# A minibinder on the acidic face of a DUF4259 protein

The binder covers a strongly acidic surface of the DUF4259 domain-containing protein from Chryseolinea. This face is built from the N-terminal loop and several helical stretches, with a few nonpolar side chains among the carboxylates. The 84-residue minibinder lays two helices across it. Every structure and binding call here comes from computation, and none from measurement.

Target sequence: MGTWAHGNFENDIALDWVGDFEEKPHKAFLEKSIQAVLTPNYIDAHDASMALAALEVVAWANGKPAKDFPNLNIALKPDDLRSKFDRDFYATCNKAVDTVMRPTNNEIMELWEETGELGEWRKVQEDLRKRIQE

Starting binder sequence: NAERIHREIVLTRLDIKDYPRDIPEDAAEIAELQRQIQQAPNDGELQRQYAWYRRKFQMHKARLAAAQARLAELLRQQRAVQAQ

Predicted complex (target, then binder):
């Protein structure tokens, strides 16, 4: 219902986030969502889900969308958005992938560990990491 | 089956925690857009954003109610399986 599988768009939080992004399809919105996991001592799954959706848009802008990447109803092409990404932004993105997978103070990891599916979920994020490189 | 029910309980409890956060955030966006529309009533972009957040607000309220009902059903199913 709200979350049904391990893909970064296989949950309602990420799909609602796509709707928000479609209304404000700017690098600043991506960065706001990504930064939200970098500052707190405890990462809730809501913020993690939004950050992962934003990171998947970074991968899409790099020409490497997830297999199940949703159709974006925006006028921008991947290259238009990608042209806004500098070295510091990619560094921030890589830090965020590491942070979302950290072993402690991390609700989304606790969630998938409790269901016994942490390994499947982690594989998705390792694939994402490969696709968000500068 | 018992493992699937447990999984669904875990995921549904997360929804019940998260949607109460979303609802006031949607309401705050709606209120801000209403202020902006007063200053630019014919701005089509503002009108589209307003419609989206209004729809999202109602959708989140409905999802919360549905998640609460789903959790009650899942807990009934779990008790039935445990009694076997």
């Amino acid at each position: 219902m709200g979350t049904w599988a391990h893909g970064n768009f296989e949950n309602d939080i990420a799909l609602d986030w796509v709707g928000d992004f479609e209304e404000k399809p700017h690098k600043a919105f991506l960065e706001k969502s990504i930064q939200a996991v970098l500052t707190p001592n405890y990462i809730d799954a809501h913020d993690a889900s939004m950050a992962l959706a934003a990171l998947e848009v970074v991968a899409w802008a790099n020409g490497k969308p997830a297999k199940d990447f949703p159709n974006l109803n925006i006028a921008l092409k991947p290259d238009d958005l990608r042209s806004k990404f500098d070295r510091d932004f990619y560094a921030t993105c890589n830090k965020a992938v590491d942070t979302v997978m950290r072993p402690t103070n991390n609700e989304i990891m606790e969630l998938w560990e409790e269901t016994g599916e942490l390994g499947e979920w982690r594989k998705v994020q390792e694939d994402l990491r490969k696709r968000i490189q500068e | 089956n018992a493992e699937r029910i447990h999984r669904e309980i875990v995921l549904t409890r997360l929804d019940i925690k998260d949607y109460p956060r979303d609802i006031p955030e949607d309401a705050a966006e709606i209120a801000e857009l209403q202020r902006q529309i007063q200053q630019a009533p014919n701005d089509g972009e503002l009108q589209r954003q307003y419609a989206w957040y209004r729809r999202k607000f109602q959708m989140h309220k409905a999802r919360l109610a549905a998640a609460q009902a789903r959790l009650a059903e899942l807990l009934r199913q779990q008790r039935a399986v445990q009694a076997q």

Each step makes one or more swaps in the binder and is compared with the running best.

## Step 1: aspartate 22 to glutamate, glutamine 49 to alanine, lysine 56 to methionine

With these swaps, the binder's predicted affinity for the target falls. Glu22, on the first helix, keeps the hydrogen bond to target His46. On the second helix, Ala49 hardly reaches target Glu23, where glutamine rested, and Met56 trades a salt bridge with target Asp20 for packing against Asp16. The lost charge pair is a plausible cost, though no swap is tested alone. The starting design stays.

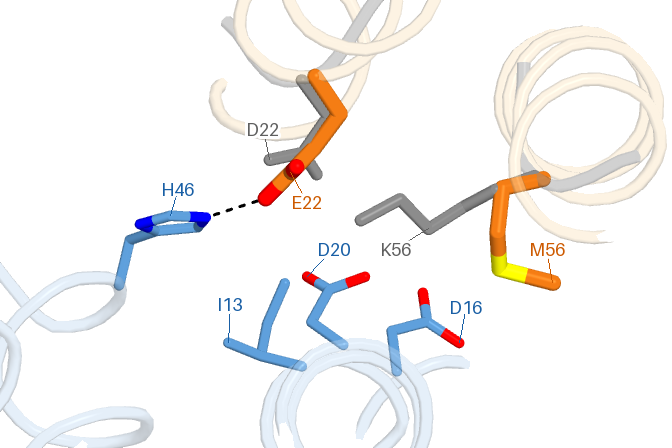
Aspartate 22 to glutamate and lysine 56 to methionine near target Asp16, Asp20 and His46, with old side chains gray, new ones orange and target residues blue. The close-ups each come from a single predicted structure, whose polar contacts are dashed; only those that persist from model to model count as bonds in the text.

## Step 2: tryptophan 52 to arginine

If Arg52 goes in, binding to the target is likely to be better. The tryptophan, on the second helix, lies against target Gly19 and Glu23 and hydrogen-bonds to Asp20. Arginine still lies along Glu23 but forms salt bridges with both carboxylates, and binder Gln49 gains a hydrogen bond to Glu23. A long cation seems to suit this acidic patch better than an aromatic ring. Arg52 joins the running best.

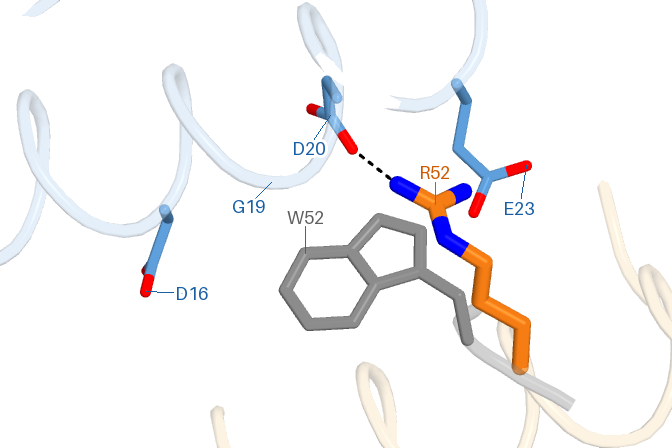
Tryptophan 52 to arginine beside target Gly19, Asp20 and Glu23.

## Step 3: lysine 56 to tyrosine, arginine 63 to isoleucine

The Tyr56, Ile63 variant probably binds the target far worse, and the prediction finds no reliable placement for it. In the running best, Lys56 pairs with target Asp20, and Arg63 with Asp12 and Asp16. Neither replacement carries a charge, so the second helix presumably loses much of its hold on that row of aspartates. Both swaps are dropped.

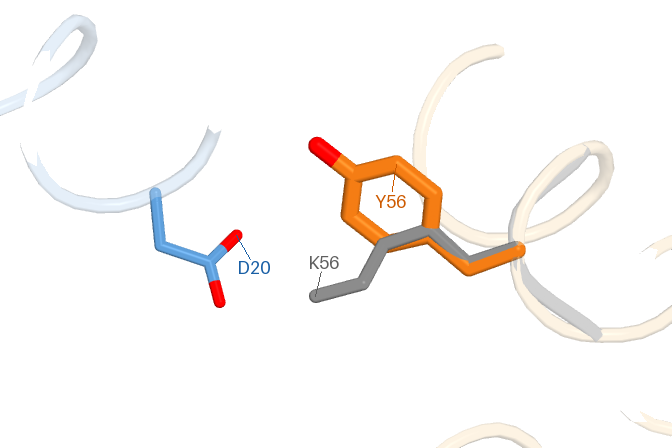
Lysine 56 to tyrosine near target Asp20, with the variant laid onto the earlier pose.

## Step 4: leucine 14 to valine, arginine 21 to alanine

In the Val14, Ala21 mutant, modelled binding is greatly diminished, with no dependable docking. Both positions lie on the first helix, where Leu14 contacts target Ala45, Glu107 and Leu111, while Arg21 bridges Asp44 and Asp47 and leans on His46. Alanine cannot replace those charge pairs, but this step alone cannot apportion the loss. The running best stands.

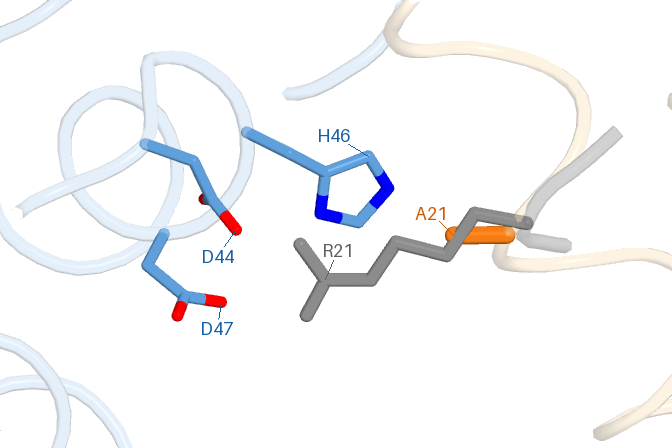
Arginine 21 to alanine near target Asp44, His46 and Asp47, with the variant laid onto the earlier pose.

## Step 5: valine 10 to alanine

Next comes Ala10 on its own, and the predicted call is sharply reduced binding. Valine, early in the first helix, sits against target Glu114 and Thr115, whereas the alanine variant has no trustworthy pose. Trimming the side chain may remove packing that this version of the binder needs, though so small a contact hardly explains so large an effect. Val10 stays.

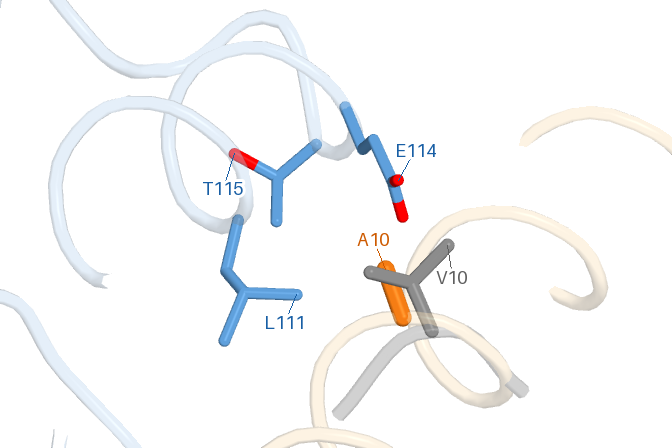
Valine 10 to alanine near target Leu111, Glu114 and Thr115.

## Step 6: aspartate 15 to glutamate, arginine 63 to serine

With Glu15 and Ser63, computed affinity drops steeply, and the binder's position becomes uncertain. Asp15 hydrogen-bonds to the backbone of target Gly2, a geometry that a longer side chain may miss. Serine is too short and uncharged to reproduce the salt bridges from Arg63 to target Asp12 and Asp16. Either swap could be responsible, and neither is kept.

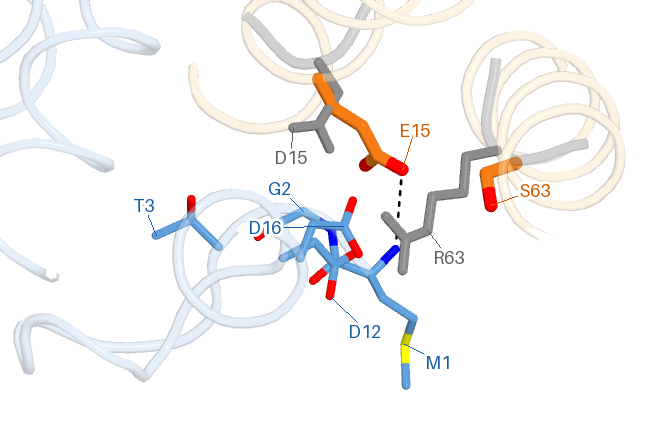
Aspartate 15 to glutamate and arginine 63 to serine near target Gly2, Thr3, Asp12 and Asp16.

## Step 7: aspartate 22 to phenylalanine, arginine 48 to glutamate, methionine 59 to phenylalanine

If these swaps are made, binding is likely to be much poorer, and no convincing complex emerges. Phenylalanine cannot keep the hydrogen bond from Asp22 to target His46. Glu48 puts an acid where arginine paired with target Glu23, and Phe59 adds bulk where methionine only grazed target Asp16. Their effects cannot be separated, and the running best is unchanged.

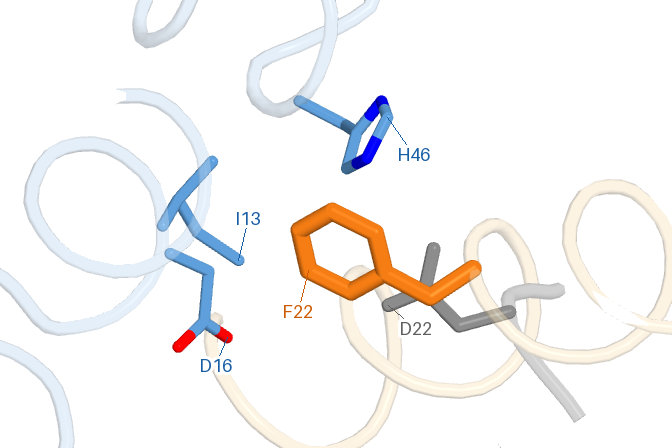
Aspartate 22 to phenylalanine near target Ile13, Asp16 and His46.

## Step 8: arginine 7 to tyrosine, arginine 52 to lysine

The Tyr7, Lys52 variant is expected to bind far worse, and it docks differently. Arg7 holds the backbone of target Trp4, touches Thr115 and pairs with Glu117, while tyrosine finds no lasting contact. Lys52 leaves target Asp20 and Glu23 for Asp12, Leu15 and Asp16. This suggests that a cation can find other partners on such an acidic face without preserving the fit. Both arginines remain.

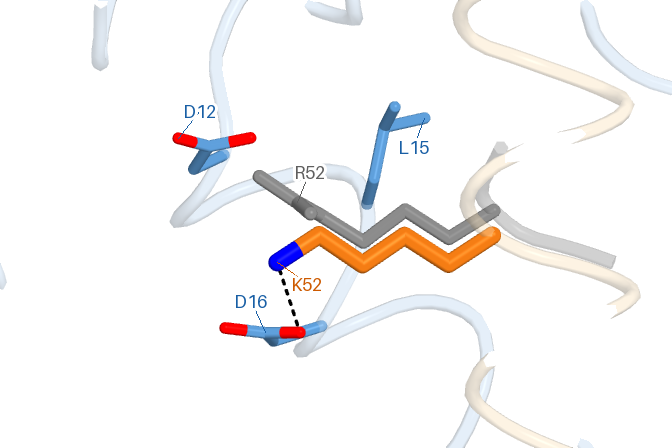
Arginine 52 to lysine near target Asp12, Leu15 and Asp16, with the old binder laid onto the new pose.

## Step 9: leucine 14 to valine, aspartate 18 to asparagine

In the Val14, Asn18 mutant, predicted binding is enhanced. Asp18 touches target His46 but sits close to the like charge of Glu107. Neutral asparagine hydrogen-bonds to Glu107 and the His46 backbone, and also meets Ala45. Val14 keeps target Glu107 and Leu111 but gives up Ala45, and binder Leu11 slips off Leu111.

Turning repulsion into hydrogen bonding is the likeliest benefit, although the swaps arrive together. Valine is tolerated here, which casts suspicion on Ala21 in step 4. Both swaps are carried forward.

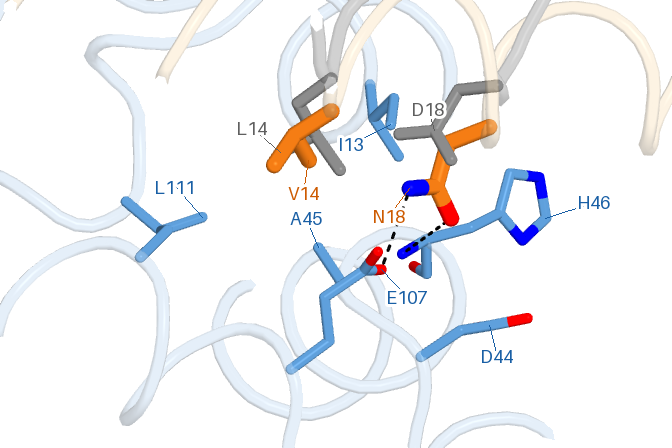
Aspartate 18 to asparagine and leucine 14 to valine among target Ala45, His46, Glu107 and Leu111.

## Step 10: valine 14 to leucine, asparagine 18 to histidine, arginine 21 to glutamate

For Leu14, His18 and Glu21 together, the predicted call is reduced binding. Leucine touches the same target residues as valine. His18 keeps the hydrogen bond to target Glu107 but loses the one to the His46 backbone. Glu21 gives up the salt bridges to target Asp44 and Asp47 and faces Asp44 with a like charge, probably the costliest change. None is kept.

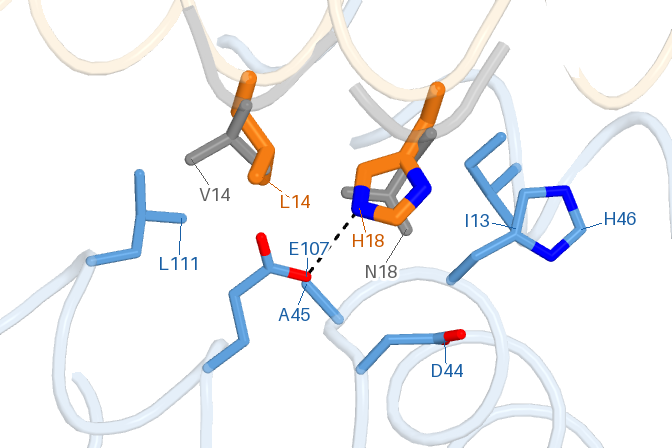
Asparagine 18 to histidine and valine 14 to leucine near target Asp44, His46, Glu107 and Leu111.

## Step 11: arginine 7 to aspartate, glutamate 8 to threonine

With Asp7 and Thr8, modelled affinity falls a long way. Threonine touches target Met1 just as glutamate did. Asp7 still meets target Thr115, but it loses the Trp4 backbone hydrogen bond and turns the salt bridge with Glu117 into a like-charge encounter. That points to position 7 as the main cause. The running best holds.

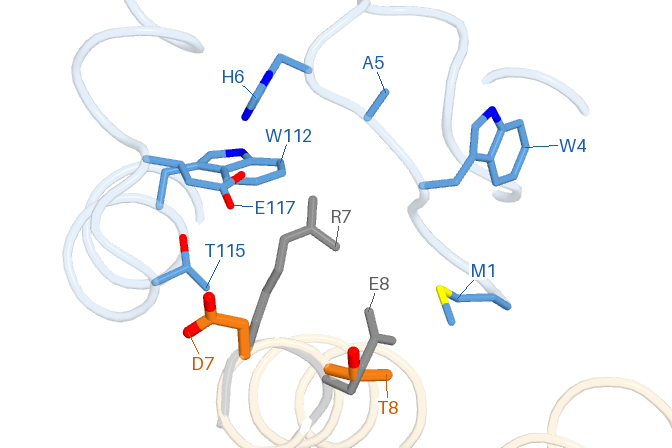
Arginine 7 to aspartate and glutamate 8 to threonine near target Met1, Trp4, Thr115 and Glu117.

## Step 12: histidine 60 to tyrosine, arginine 63 to isoleucine

If Tyr60 and Ile63 go in, binding is likely to be far poorer. Tyrosine lies against target Asp16 and hydrogen-bonds to it, where histidine made only a glancing contact. Isoleucine, however, merely brushes target Met1 and Asp12, and the salt bridges to Asp12 and Asp16 vanish. As in steps 3 and 6, a large predicted loss accompanies removal of Arg63, which suggests that its charge matters. The pair is set aside.

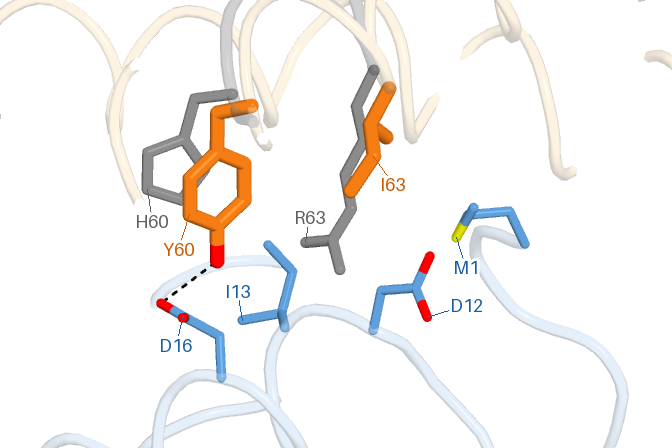
Arginine 63 to isoleucine and histidine 60 to tyrosine near target Met1, Asp12 and Asp16.

## Step 13: asparagine 18 to glutamine

The Gln18 variant probably binds the target worse. It still rests on target Ala45 and His46, but the hydrogen bonds to the His46 backbone and Glu107 disappear, and binder Val14 loses touch with Glu107. The amide is the same, so the extra methylene apparently carries it out of position. Asn18 stays.

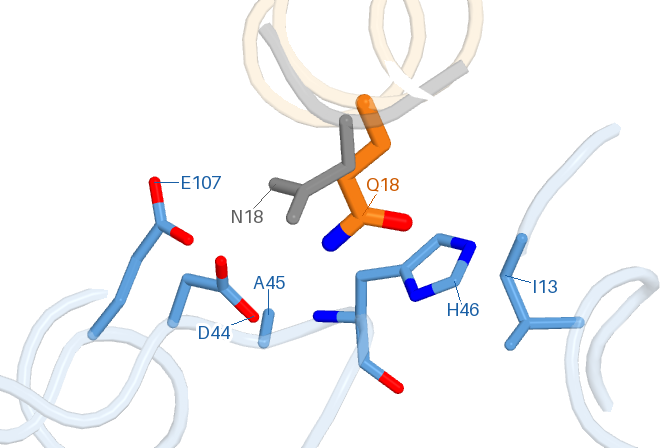
Asparagine 18 to glutamine near target Ala45, His46 and Glu107.

## Step 14: histidine 6 to glutamine, leucine 11 to isoleucine

In the Gln6, Ile11 mutant, computed binding is roughly preserved. Gln6 drops the histidine's hydrogen bond to the backbone of target Glu114, and Ile11 keeps target Thr3 but loses Trp112. Elsewhere, binder Asn18 gains a backbone bond to target Ala45, while Arg52 loses one to target Gly19. The lost contacts seem either minor or compensated. The running best is retained.

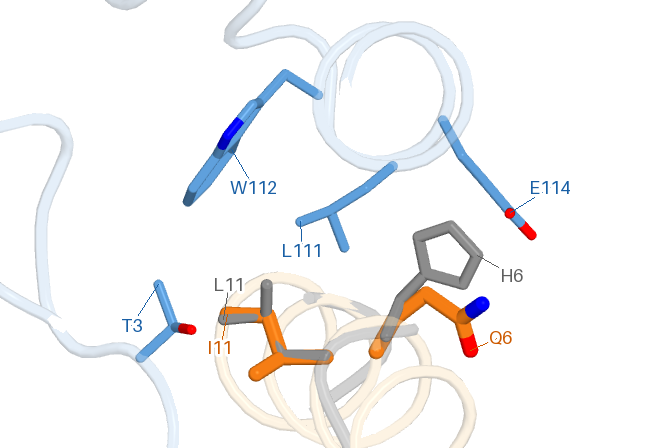
Leucine 11 to isoleucine and histidine 6 to glutamine near target Thr3, Trp112 and Glu114.

## Step 15: glutamate 8 to valine

For Val8 alone, the predicted call is essentially no change in binding. Both side chains touch target Met1, so this contact appears indifferent to charge. Binder His6 loses its bond to target Glu114, and binder Val14 its contact with Glu107, at no evident cost. Glu8 is kept.

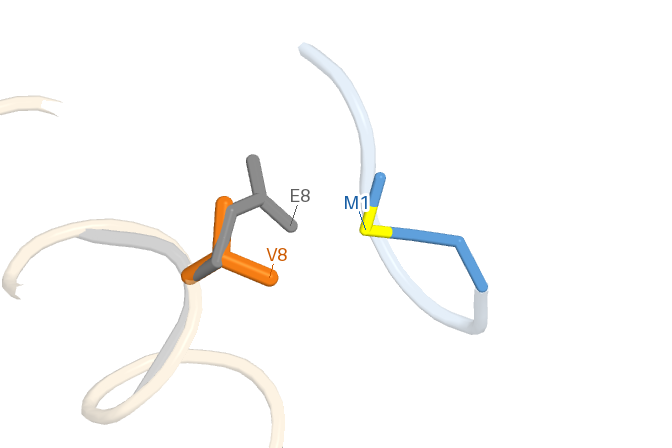
Glutamate 8 to valine beside target Met1.

## Step 16: valine 10 to alanine, proline 20 to lysine, aspartate 22 to serine

With these swaps, predicted affinity rises. Ala10 keeps only target Glu114, letting go of Leu111 and Thr115. Ser22 retains the hydrogen bond to target His46, and neither proline nor lysine at 20 makes a steady contact. Nearby, binder Leu11 regains target Leu111, and binder Asp15 gains packing on Gly2 and a hydrogen bond to the Thr3 backbone.

Replacing proline may steady the first helix, and the added positive and removed negative charge should suit an acidic target. No single swap can take the credit, and the contrast with step 5 suggests that the effect of Ala10 depends on its neighbors. All three enter the running best.

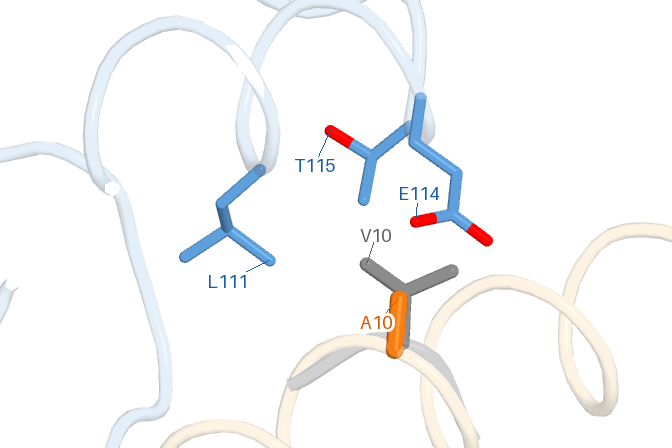
Valine 10 to alanine beside target Leu111, Glu114 and Thr115.

## Step 17: glutamine 49 to glutamate

If Glu49 is introduced, binding is likely to be comparable. A hydrogen bond to target Glu23 gives way to like charges in proximity, and binder Arg52 loses its salt bridge to Glu23 and its bond to the Gly19 backbone. These contacts look unfavorable and do not explain the even result. Gln49 stays.

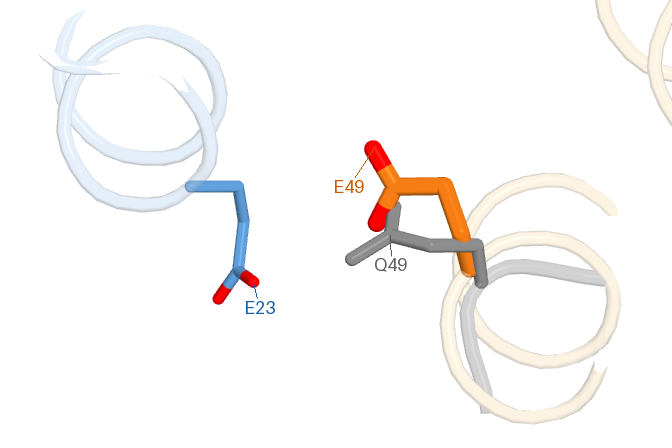
Glutamine 49 to glutamate beside target Glu23.

## Step 18: alanine 10 to valine, aspartate 15 to lysine, arginine 48 to glutamate

The Val10, Lys15, Glu48 variant probably binds far worse. Valine recovers target Leu111 and Thr115. Lys15 reaches the target's Gly2 backbone and Trp4 but forfeits the aspartate's hydrogen bonds to Thr3, and Glu48 loses the salt bridge to target Glu23. Binder Asn18 also loses its bond to the target's His46 backbone. The lost polar contacts plausibly outweigh the recovered packing, and the swaps are discarded.

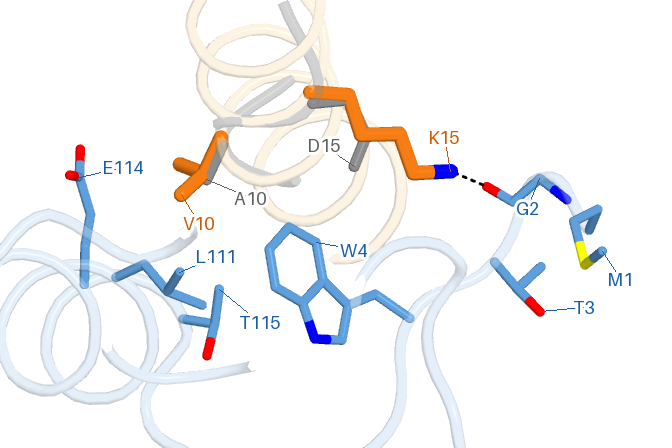
Aspartate 15 to lysine and alanine 10 to valine near target Gly2, Thr3, Trp4, Leu111 and Thr115.

## The resulting design

The best design overall comes from step 16, with a confidently modelled interface and far better predicted binding than the start. It carries Ala10, Val14, Asn18, Lys20, Ser22 and Arg52.

Final binder sequence: NAERIHREIALTRVDIKNYKRSIPEDAAEIAELQRQIQQAPNDGELQRQYARYRRKFQMHKARLAAAQARLAELLRQQRAVQAQ

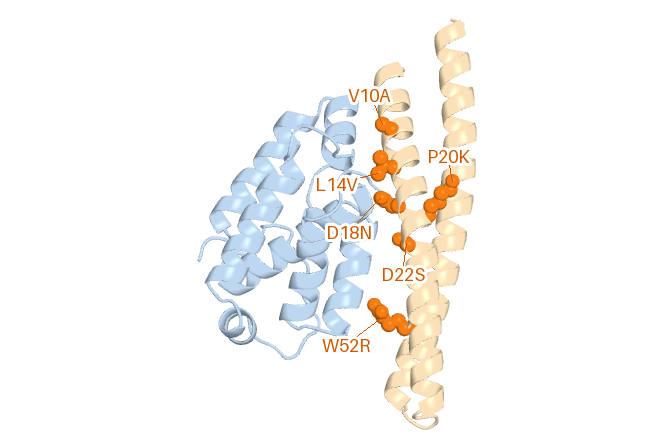
The whole final complex, with the target pale blue, the binder pale orange and side chains that differ from the start as orange spheres.

## What this target wants

The predictions favor long cations placed against the target's carboxylates. On the first helix, binder Arg7 meets target Glu117, Lys17 meets Glu107, and Arg21 meets Asp44 and Asp47. On the second, binder Arg48 meets target Glu23, Arg52 spans Asp20 and Glu23, Lys56 meets Asp20, and Arg63 spans Asp12 and Asp16. Only Arg52 is tested alone, and Lys17 is never varied.

Between these charges, the predictions favor short polar side chains: binder Asp15 at target Gly2 and Thr3, and binder Asn18 and Ser22 at target His46. Aliphatic residues at binder positions 11 and 14 cover target Leu111. Positions 6, 8 and 49 tolerate the swaps tried in steps 14, 15 and 17, while the preferred size at 10 depends on context.

The predictions argue against removing or reversing the charge at binder positions 7, 21, 48, 56 and 63, and against lengthening the side chains at 15 and 18. Even on this acidic surface, positive charge seems to help only where it fits, since the variant with lysine at 15 fares far worse.